The binder covers a largely helical surface of a Rab-GAP TBC domain-containing protein from Percomorphaceae fish, where several arginines lie beside hydrophobic side chains and polar loops.

Target sequence: MKVQWKSVSEEQEMRNSLLRGYRNLIERDVNRTDRNNTFFSGNDNPGLTLLHDVLMTYCMYNFDLGYVQGMSDLLAPLLFVTQNEVESFWCLTGFMDLVHLNFEESQEAMKKQLLQLSLLLRALDPELCDFLDSQDSGSLCFCFRWLLIWFKREFSFEDILTLWEVLWTRLPCENFHLLVACSILESQRGELIGRSVV

Starting nanobody (VHH): QVQLQESGGGLVQAGGSLRLSCAASGTILPHENMGWYRQAPGKEREFVAAIWRFGIAEYADSVKGRFTISRDNAKNTVYLQMNSLKPEDTAVYYCAVGLDIDPGPSDWDYWGQGTQVTVSS

In silico complex, binder last:
Amino acid sequence: MKVQWKSVSEEQEMRNSLLRGYRNLIERDVNRTDRNNTFFSGNDNPGLTLLHDVLMTYCMYNFDLGYVQGMSDLLAPLLFVTQNEVESFWCLTGFMDLVHLNFEESQEAMKKQLLQLSLLLRALDPELCDFLDSQDSGSLCFCFRWLLIWFKREFSFEDILTLWEVLWTRLPCENFHLLVACSILESQRGELIGRSVV
Amino acid sequence: QVQLQESGGGLVQAGGSLRLSCAASGTILPHENMGWYRQAPGKEREFVAAIWRFGIAEYADSVKGRFTISRDNAKNTVYLQMNSLKPEDTAVYYCAVGLDIDPGPSDWDYWGQGTQVTVSS
């Protein structure tokens, strides 16, 4: 539905401008999210329309946060499994209650998580950490997307839904996702060291 | 929307230096992926350098050791320090911003107008 904004107040015009900006960001994310999955592939796909519509609804629901790139990655598996616009919206809302700080403009939560990850990795594998420091990678910035969208791009839909169910329980601890990140780094240890030396 | 404005181009003799700047304005997050491309007359636009989120830099082989990319997150500005310039560096230099959390080679969302760099022999 196209709404006429000519009669809105100055405050409403500011909100309309923000909404147009958020819509553009949503459209860009929708066009690049999971296009290799048959549920979201192709042109004029109903799955893409649902993805767009739920993200727009969430943006209006939590307008103070609005839309930030990456939120589509959280929604896509939820929409795939629920096959339902209303259910996927409320699942996204619940998910965002846990991770919304990752999307804050200040990035304080993301910086804190990267620091916590580096401290955990230092405790578990100081040799790997020394190597990463020597490559100017000790900040672990290459792990940013893992923590931002809770590994969504690192696993299949089936595996990520299983992992998210565990993370949502906050068991065995609140920061279990940092231990998952450490496990990924340890599984890639030889490749990381070999790739940087070569 | 994001608007990109390059500056710092000009005419310089071979062996000289220039520093390009690209100021990003509009609604973007700090630490977005930012990069530089260039296009010489009659050639396709080519990658020069990028600074990824949280400061990881990447360079084309043709400019490694001569060019340095850096970023001032407080000003949403990316810089390209170009040293030991050669005539083959002559091109229009374009700034780019990628909004995907992990942009691929074709995923740059915004481009600047370009700034001319001319290196005379």

Residues are numbered sequentially along each chain, not by an antibody scheme. All structures and binding effects here are computed, and none has been measured. Each mutant is made from, and compared with, the best design so far, called the parent.

## Mutant 1: D109E

Asp109, in the binder's CDR3, packs against target Arg28 and forms salt bridges with Arg28 and Arg32. With glutamate here, predicted affinity is far lower, and no reliable pose emerges. The charge is unchanged, so the extra methylene may misplace the carboxylate.

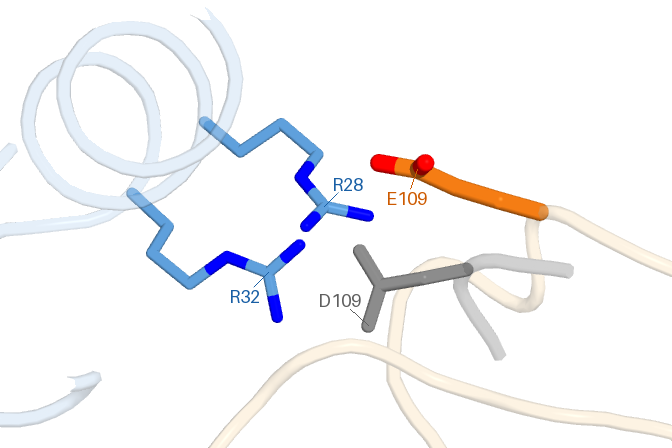
D109E near target Arg28 and Arg32, with the old side chain gray, the new one orange and target residues blue. These views use one predicted model apiece and draw its polar contacts as dashes; the description keeps to bonds found in a majority of the models.

## Mutant 2: L99F and D100V

In CDR3, Leu99 rests on target Leu25, while Asp100 pairs with target Arg32 and Arg153. The combination is predicted to be very harmful and cannot be placed confidently. Removing a carboxylate from between two arginines is a plausible cause, although the substitutions are not separated.

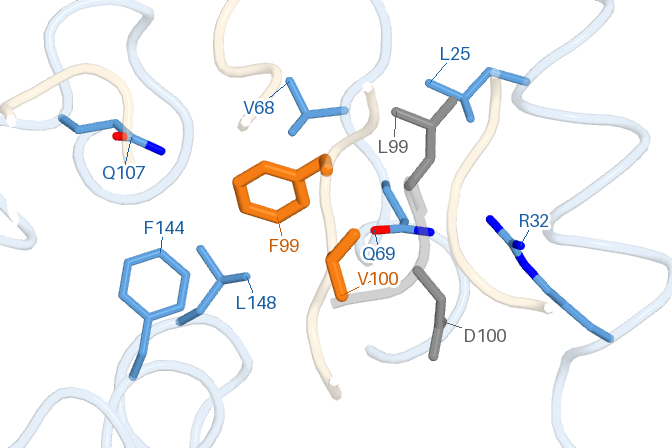
L99F and D100V amid target residues including Leu25, Arg32 and Gln69.

## Mutant 3: L29N and D100S

Leu29, in CDR1, touches target Val68, and Asp100 bridges Arg32 and Arg153 of the target. These changes are predicted to impair binding severely, leaving the pose uncertain. Asparagine gives up a hydrophobic surface and serine a charge, so either could be responsible.

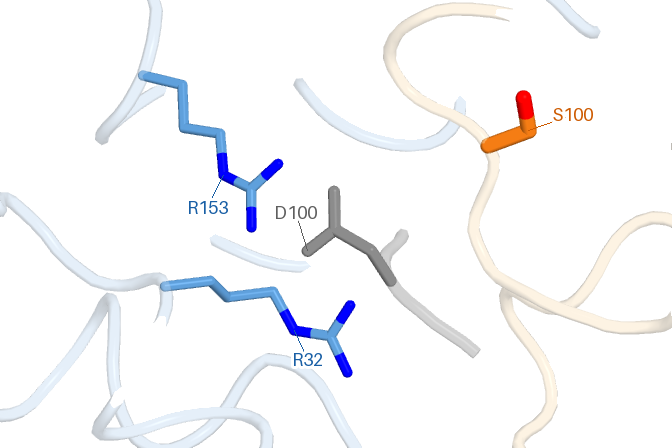
D100S near target Arg32 and Arg153, with the mutant overlaid on the parent's pose.

## Mutant 4: P30G and H31R

In CDR1, Pro30 lies against target Glu105 and His31 against target Gln107. Predicted affinity is higher, and this mutant becomes the parent.

Gly30 makes no lasting contact, but Arg31 reaches target Val68. Binder Leu29 moves from Val68 to target Tyr22, binder Arg53 gains a backbone hydrogen bond to target Gln107, and framework Lys64 pairs with target Asp136. Binder Asp109 loses its hold on target Arg28. A more flexible loop carrying a longer side chain may settle better, but neither substitution can be credited alone.

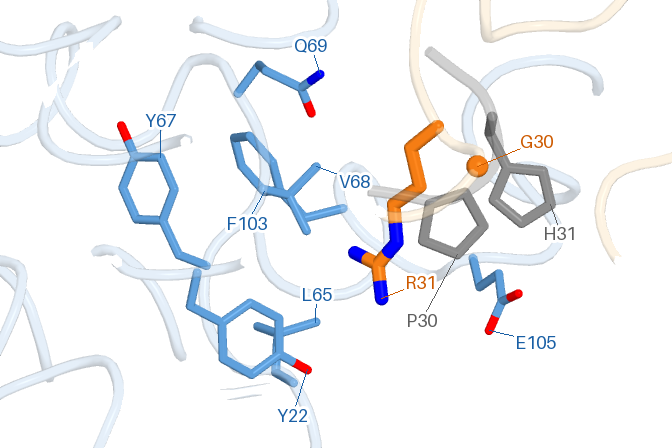
P30G and H31R near target Tyr22, Val68 and Glu105, with the earlier binder overlaid on the mutant's pose.

## Mutant 5: I101Q and Y110F

Ile101, in CDR3, nestles in a target pocket lined by Gln69, Arg145, Leu148, Ile149 and Arg153. Binder Tyr110 packs against and hydrogen-bonds to target Arg28. The pair is predicted to be strongly deleterious, with no dependable pose. A polar amide probably suits the pocket's hydrophobic walls poorly, and phenylalanine lacks tyrosine's hydrogen-bonding hydroxyl.

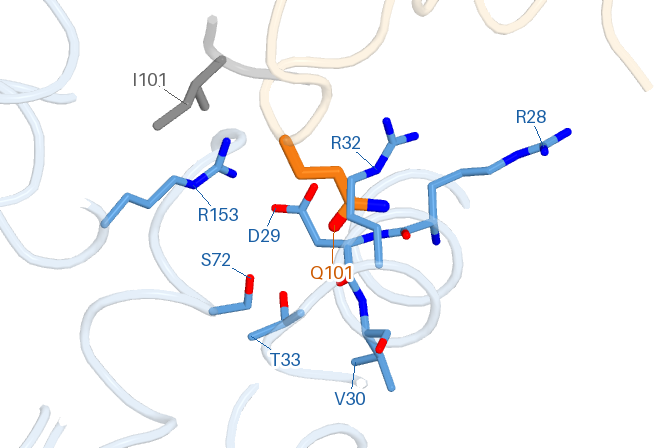
I101Q with the mutant overlaid on the parent's pose, showing target residues including Arg32, Ser72 and Arg153.

## Mutant 6: R31H and P103V

Binder Arg31 contacts target Val68, while Pro103 in CDR3 only grazes target Cys141 and Phe142. Together the substitutions are predicted to be harmful.

His31 returns to target Gln107, and Val103 meets target Phe144. Binder Phe54 gains contact with target Leu114, and binder Asp100 regains its salt bridge to target Arg32. These gains do not explain the result, and added contacts need not raise predicted affinity.

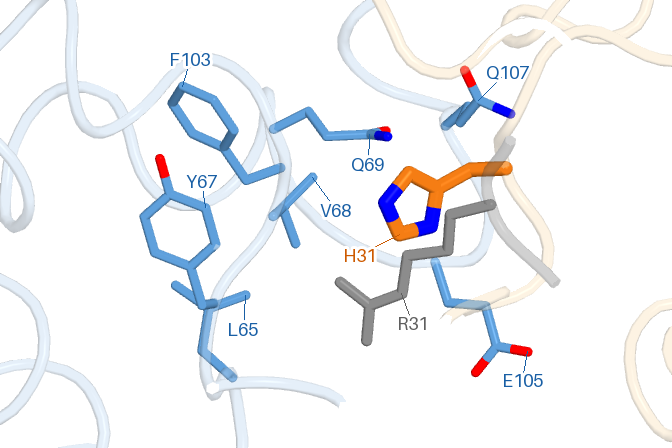
R31H beside target Val68, Glu105 and Gln107.

## Mutant 7: D100N

The parent's Asp100 packs against target Arg32 and forms a salt bridge with target Arg153. Predicted affinity is much lower with asparagine, and the model finds no convincing pose. This single substitution keeps nearly the same shape while removing the charge. The carboxylate therefore seems essential, which also fits the valine and serine mutants.

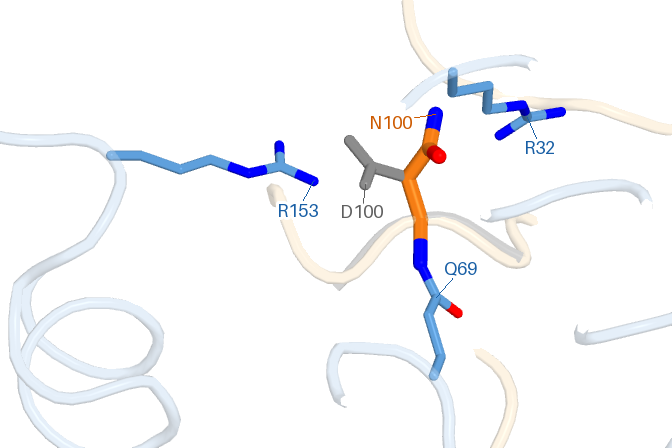
D100N among target Arg32, Gln69 and Arg153.

## Mutant 8: F54I and I101L

Phe54, in CDR2, lies on target Cys141 and Phe144 and makes a backbone hydrogen bond to target Gln107. Binder Ile101 fills the pocket around target Leu148 and Ile149. The mutant is predicted to impair binding.

Ile54 touches target Gln107, Leu114 and Phe144 but lacks the hydrogen bond. Leu101 keeps the pocket contacts and adds target Gly70, and binder Arg31 reaches target Glu105. Both replacements remain hydrophobic, so shape may be at fault, though the contacts do not reveal where.

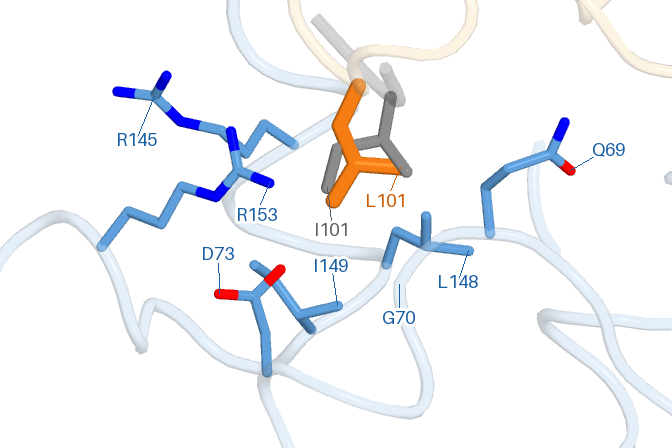
I101L among target Gln69, Gly70, Arg145, Leu148, Ile149 and Arg153.

## Mutant 9: F54I and L99P

Binder Phe54 again starts against target Cys141 and Phe144, and binder Leu99 against target Leu25 and Arg28. The predicted effect is severely deleterious, and no trustworthy pose remains. Since the previous F54I mutant keeps a pose, suspicion falls on Pro99, which may distort the backbone just ahead of Asp100.

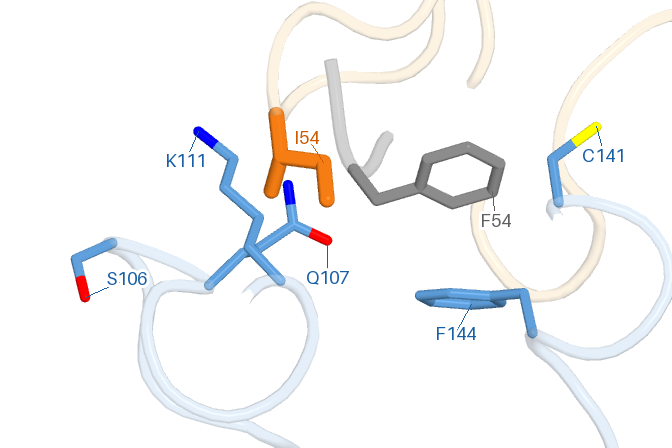
F54I near target Gln107, Cys141 and Phe144, with the mutant overlaid on the parent's pose.

## Mutant 10: L29I and L99I

Binder Leu29 touches target Tyr22 and Leu25, and binder Leu99 touches target Leu25 and Arg28. Exchanging both for isoleucine is predicted to be very harmful, and the docking becomes unreliable. Isoleucine branches closer to the backbone, which may crowd either loop or shorten its reach toward Leu25.

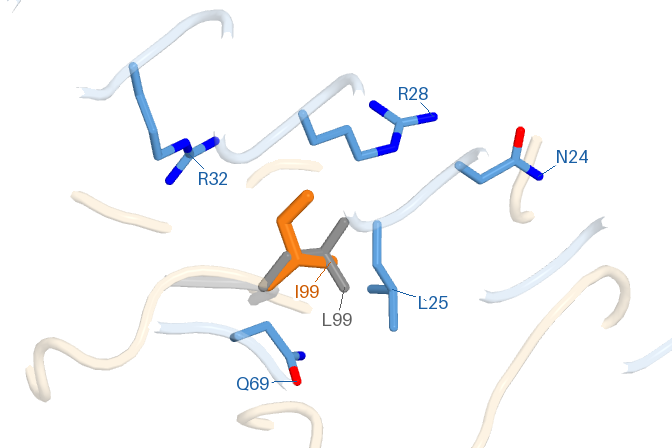
L99I near target Leu25, Arg28 and Gln69.

## Mutant 11: L99M and P103Y

The parent's Leu99 sits on target Leu25 and Arg28, and its Pro103 brushes target Cys141 and Phe142. Predicted affinity is lower for this mutant.

Met99 makes a backbone hydrogen bond to target Gln69 but no longer packs as leucine does. Tyr103 presses on Cys141 and Phe142. Binder Asp100 recovers its salt bridge with target Arg32, while binder Lys64 loses that with target Asp136. The losses may outweigh the gains.

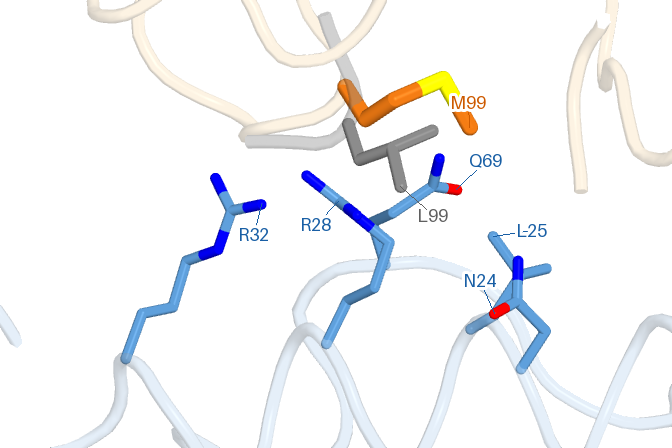
L99M near target Leu25, Arg28 and Gln69.

## Mutant 12: F54P

Binder Phe54 covers target Cys141 and Phe144, its backbone hydrogen-bonded to target Gln107. Proline is predicted to be beneficial and is carried forward.

Pro54 packs against target Leu114 and Phe144. Binder Arg31, Arg53 and Ile56 gain contacts with target Glu105, Leu148 and Ser139, respectively, although the backbone hydrogen bonds from positions 53 and 54 disappear. Isoleucine also reaches Leu114 and Phe144 in a mutant with lower predicted affinity, so the advantage may come from proline's compact ring stiffening CDR2.

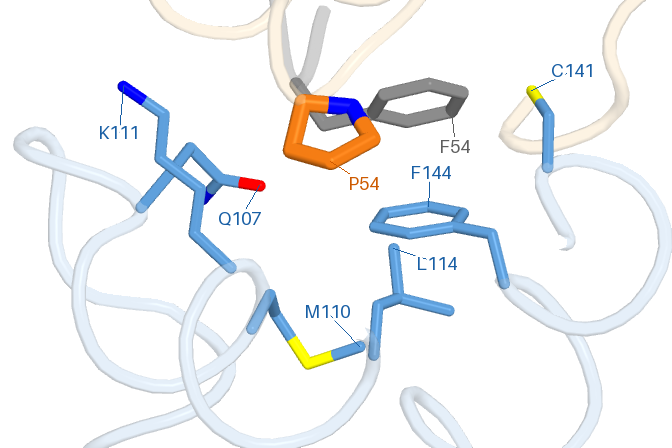
F54P among target Gln107, Leu114, Cys141 and Phe144.

## Mutant 13: L99F and P103N

In this parent, Leu99 packs against target Arg28 and makes a backbone hydrogen bond to target Gln69, while Pro103 touches target Cys141. The pair is predicted to improve binding and joins the parent.

Phe99 spans target Leu25 and Arg28, and Asn103 hydrogen-bonds to the backbone of Cys141. Binder Arg31 gains target Gln107 and binder Pro54 gains target Met110, while binder Arg53 lets go of target Gln69 and Leu148. Broader packing and the new hydrogen bond could both contribute. Phe99 is evidently tolerated here, pointing to D100V as the likelier problem in mutant 2.

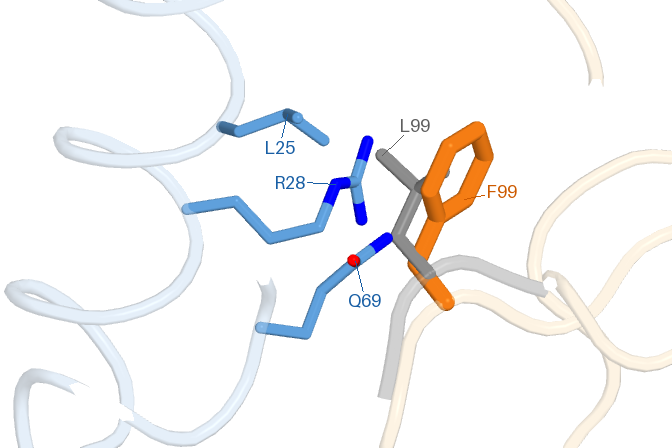
L99F beside target Leu25, Arg28 and Gln69.

## Mutant 14: D100K

Binder Asp100 now forms salt bridges with both Arg32 and Arg153 of the target. Lysine is predicted to impair binding greatly, and no credible pose is found. Reversing the charge probably turns attraction into repulsion.

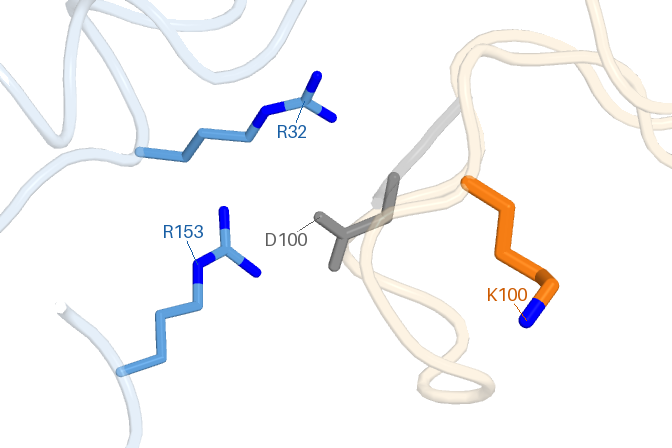
D100K near target Arg32 and Arg153.

## Mutant 15: I28L and S106D

Ile28, in CDR1, scarcely meets target Leu18, and Ser106, in CDR3, has no stable partner. The substitutions are predicted to be deleterious, so the parent is kept.

Neither new residue contacts the target consistently, yet the pose shifts. Binder Leu29 settles on target Gly21, Tyr22 and Leu25, while binder Arg31 leaves target Glu105 and Gln107, and binder Pro54 leaves target Met110. The effect is probably indirect, through loop shape.

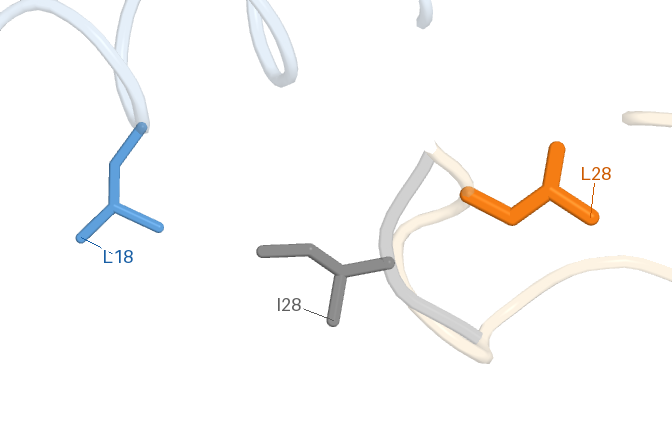
I28L near target Leu18.

## The resulting design

The best design is mutant 13, carrying P30G, H31R, F54P, L99F and P103N. Its predicted affinity is far higher than that of the starting nanobody, although the modelled interface is only moderately certain.

Final sequence: QVQLQESGGGLVQAGGSLRLSCAASGTILGRENMGWYRQAPGKEREFVAAIWRPGIAEYADSVKGRFTISRDNAKNTVYLQMNSLKPEDTAVYYCAVGFDIDNGPSDWDYWGQGTQVTVSS

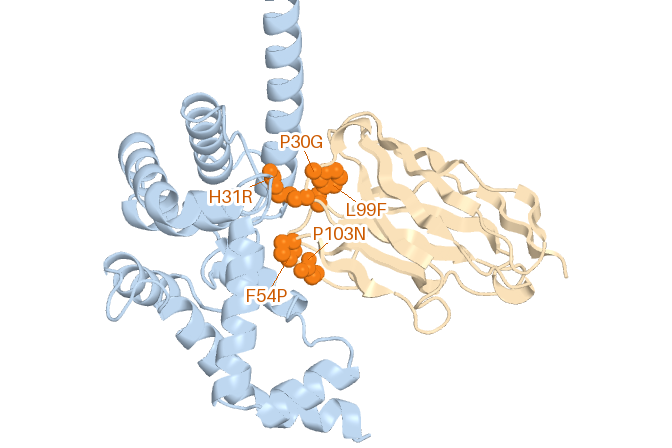
The final complex, with the target pale blue, the binder pale orange and side chains that differ from the start as orange spheres.

## What this target wants

The predictions favor an acidic CDR3 facing the target's arginines. Binder Asp100 pairs with target Arg32 and Arg153, binder Asp102 with target Arg145 and Arg153, and binder Asp109 with target Arg28, which also hydrogen-bonds to binder Tyr110. Among these charges, binder Ile101 fills the hydrophobic pocket at target Leu148 and Ile149.

Around this core, the predictions favor a compact proline at binder position 54, against target Met110, Leu114 and Phe144. With less certainty, because they arrive in pairs, they favor aromatic Phe99 over target Leu25 and Arg28, polar Asn103 at the backbone of target Cys141, and flexible Gly30 beside a long Arg31 reaching target Val68, Glu105 and Gln107.

The clearest changes to avoid are neutralizing or reversing binder Asp100 and lengthening binder Asp109. Paired substitutions also argue against a polar residue at 101, proline or isoleucine at 99, and replacing Leu29.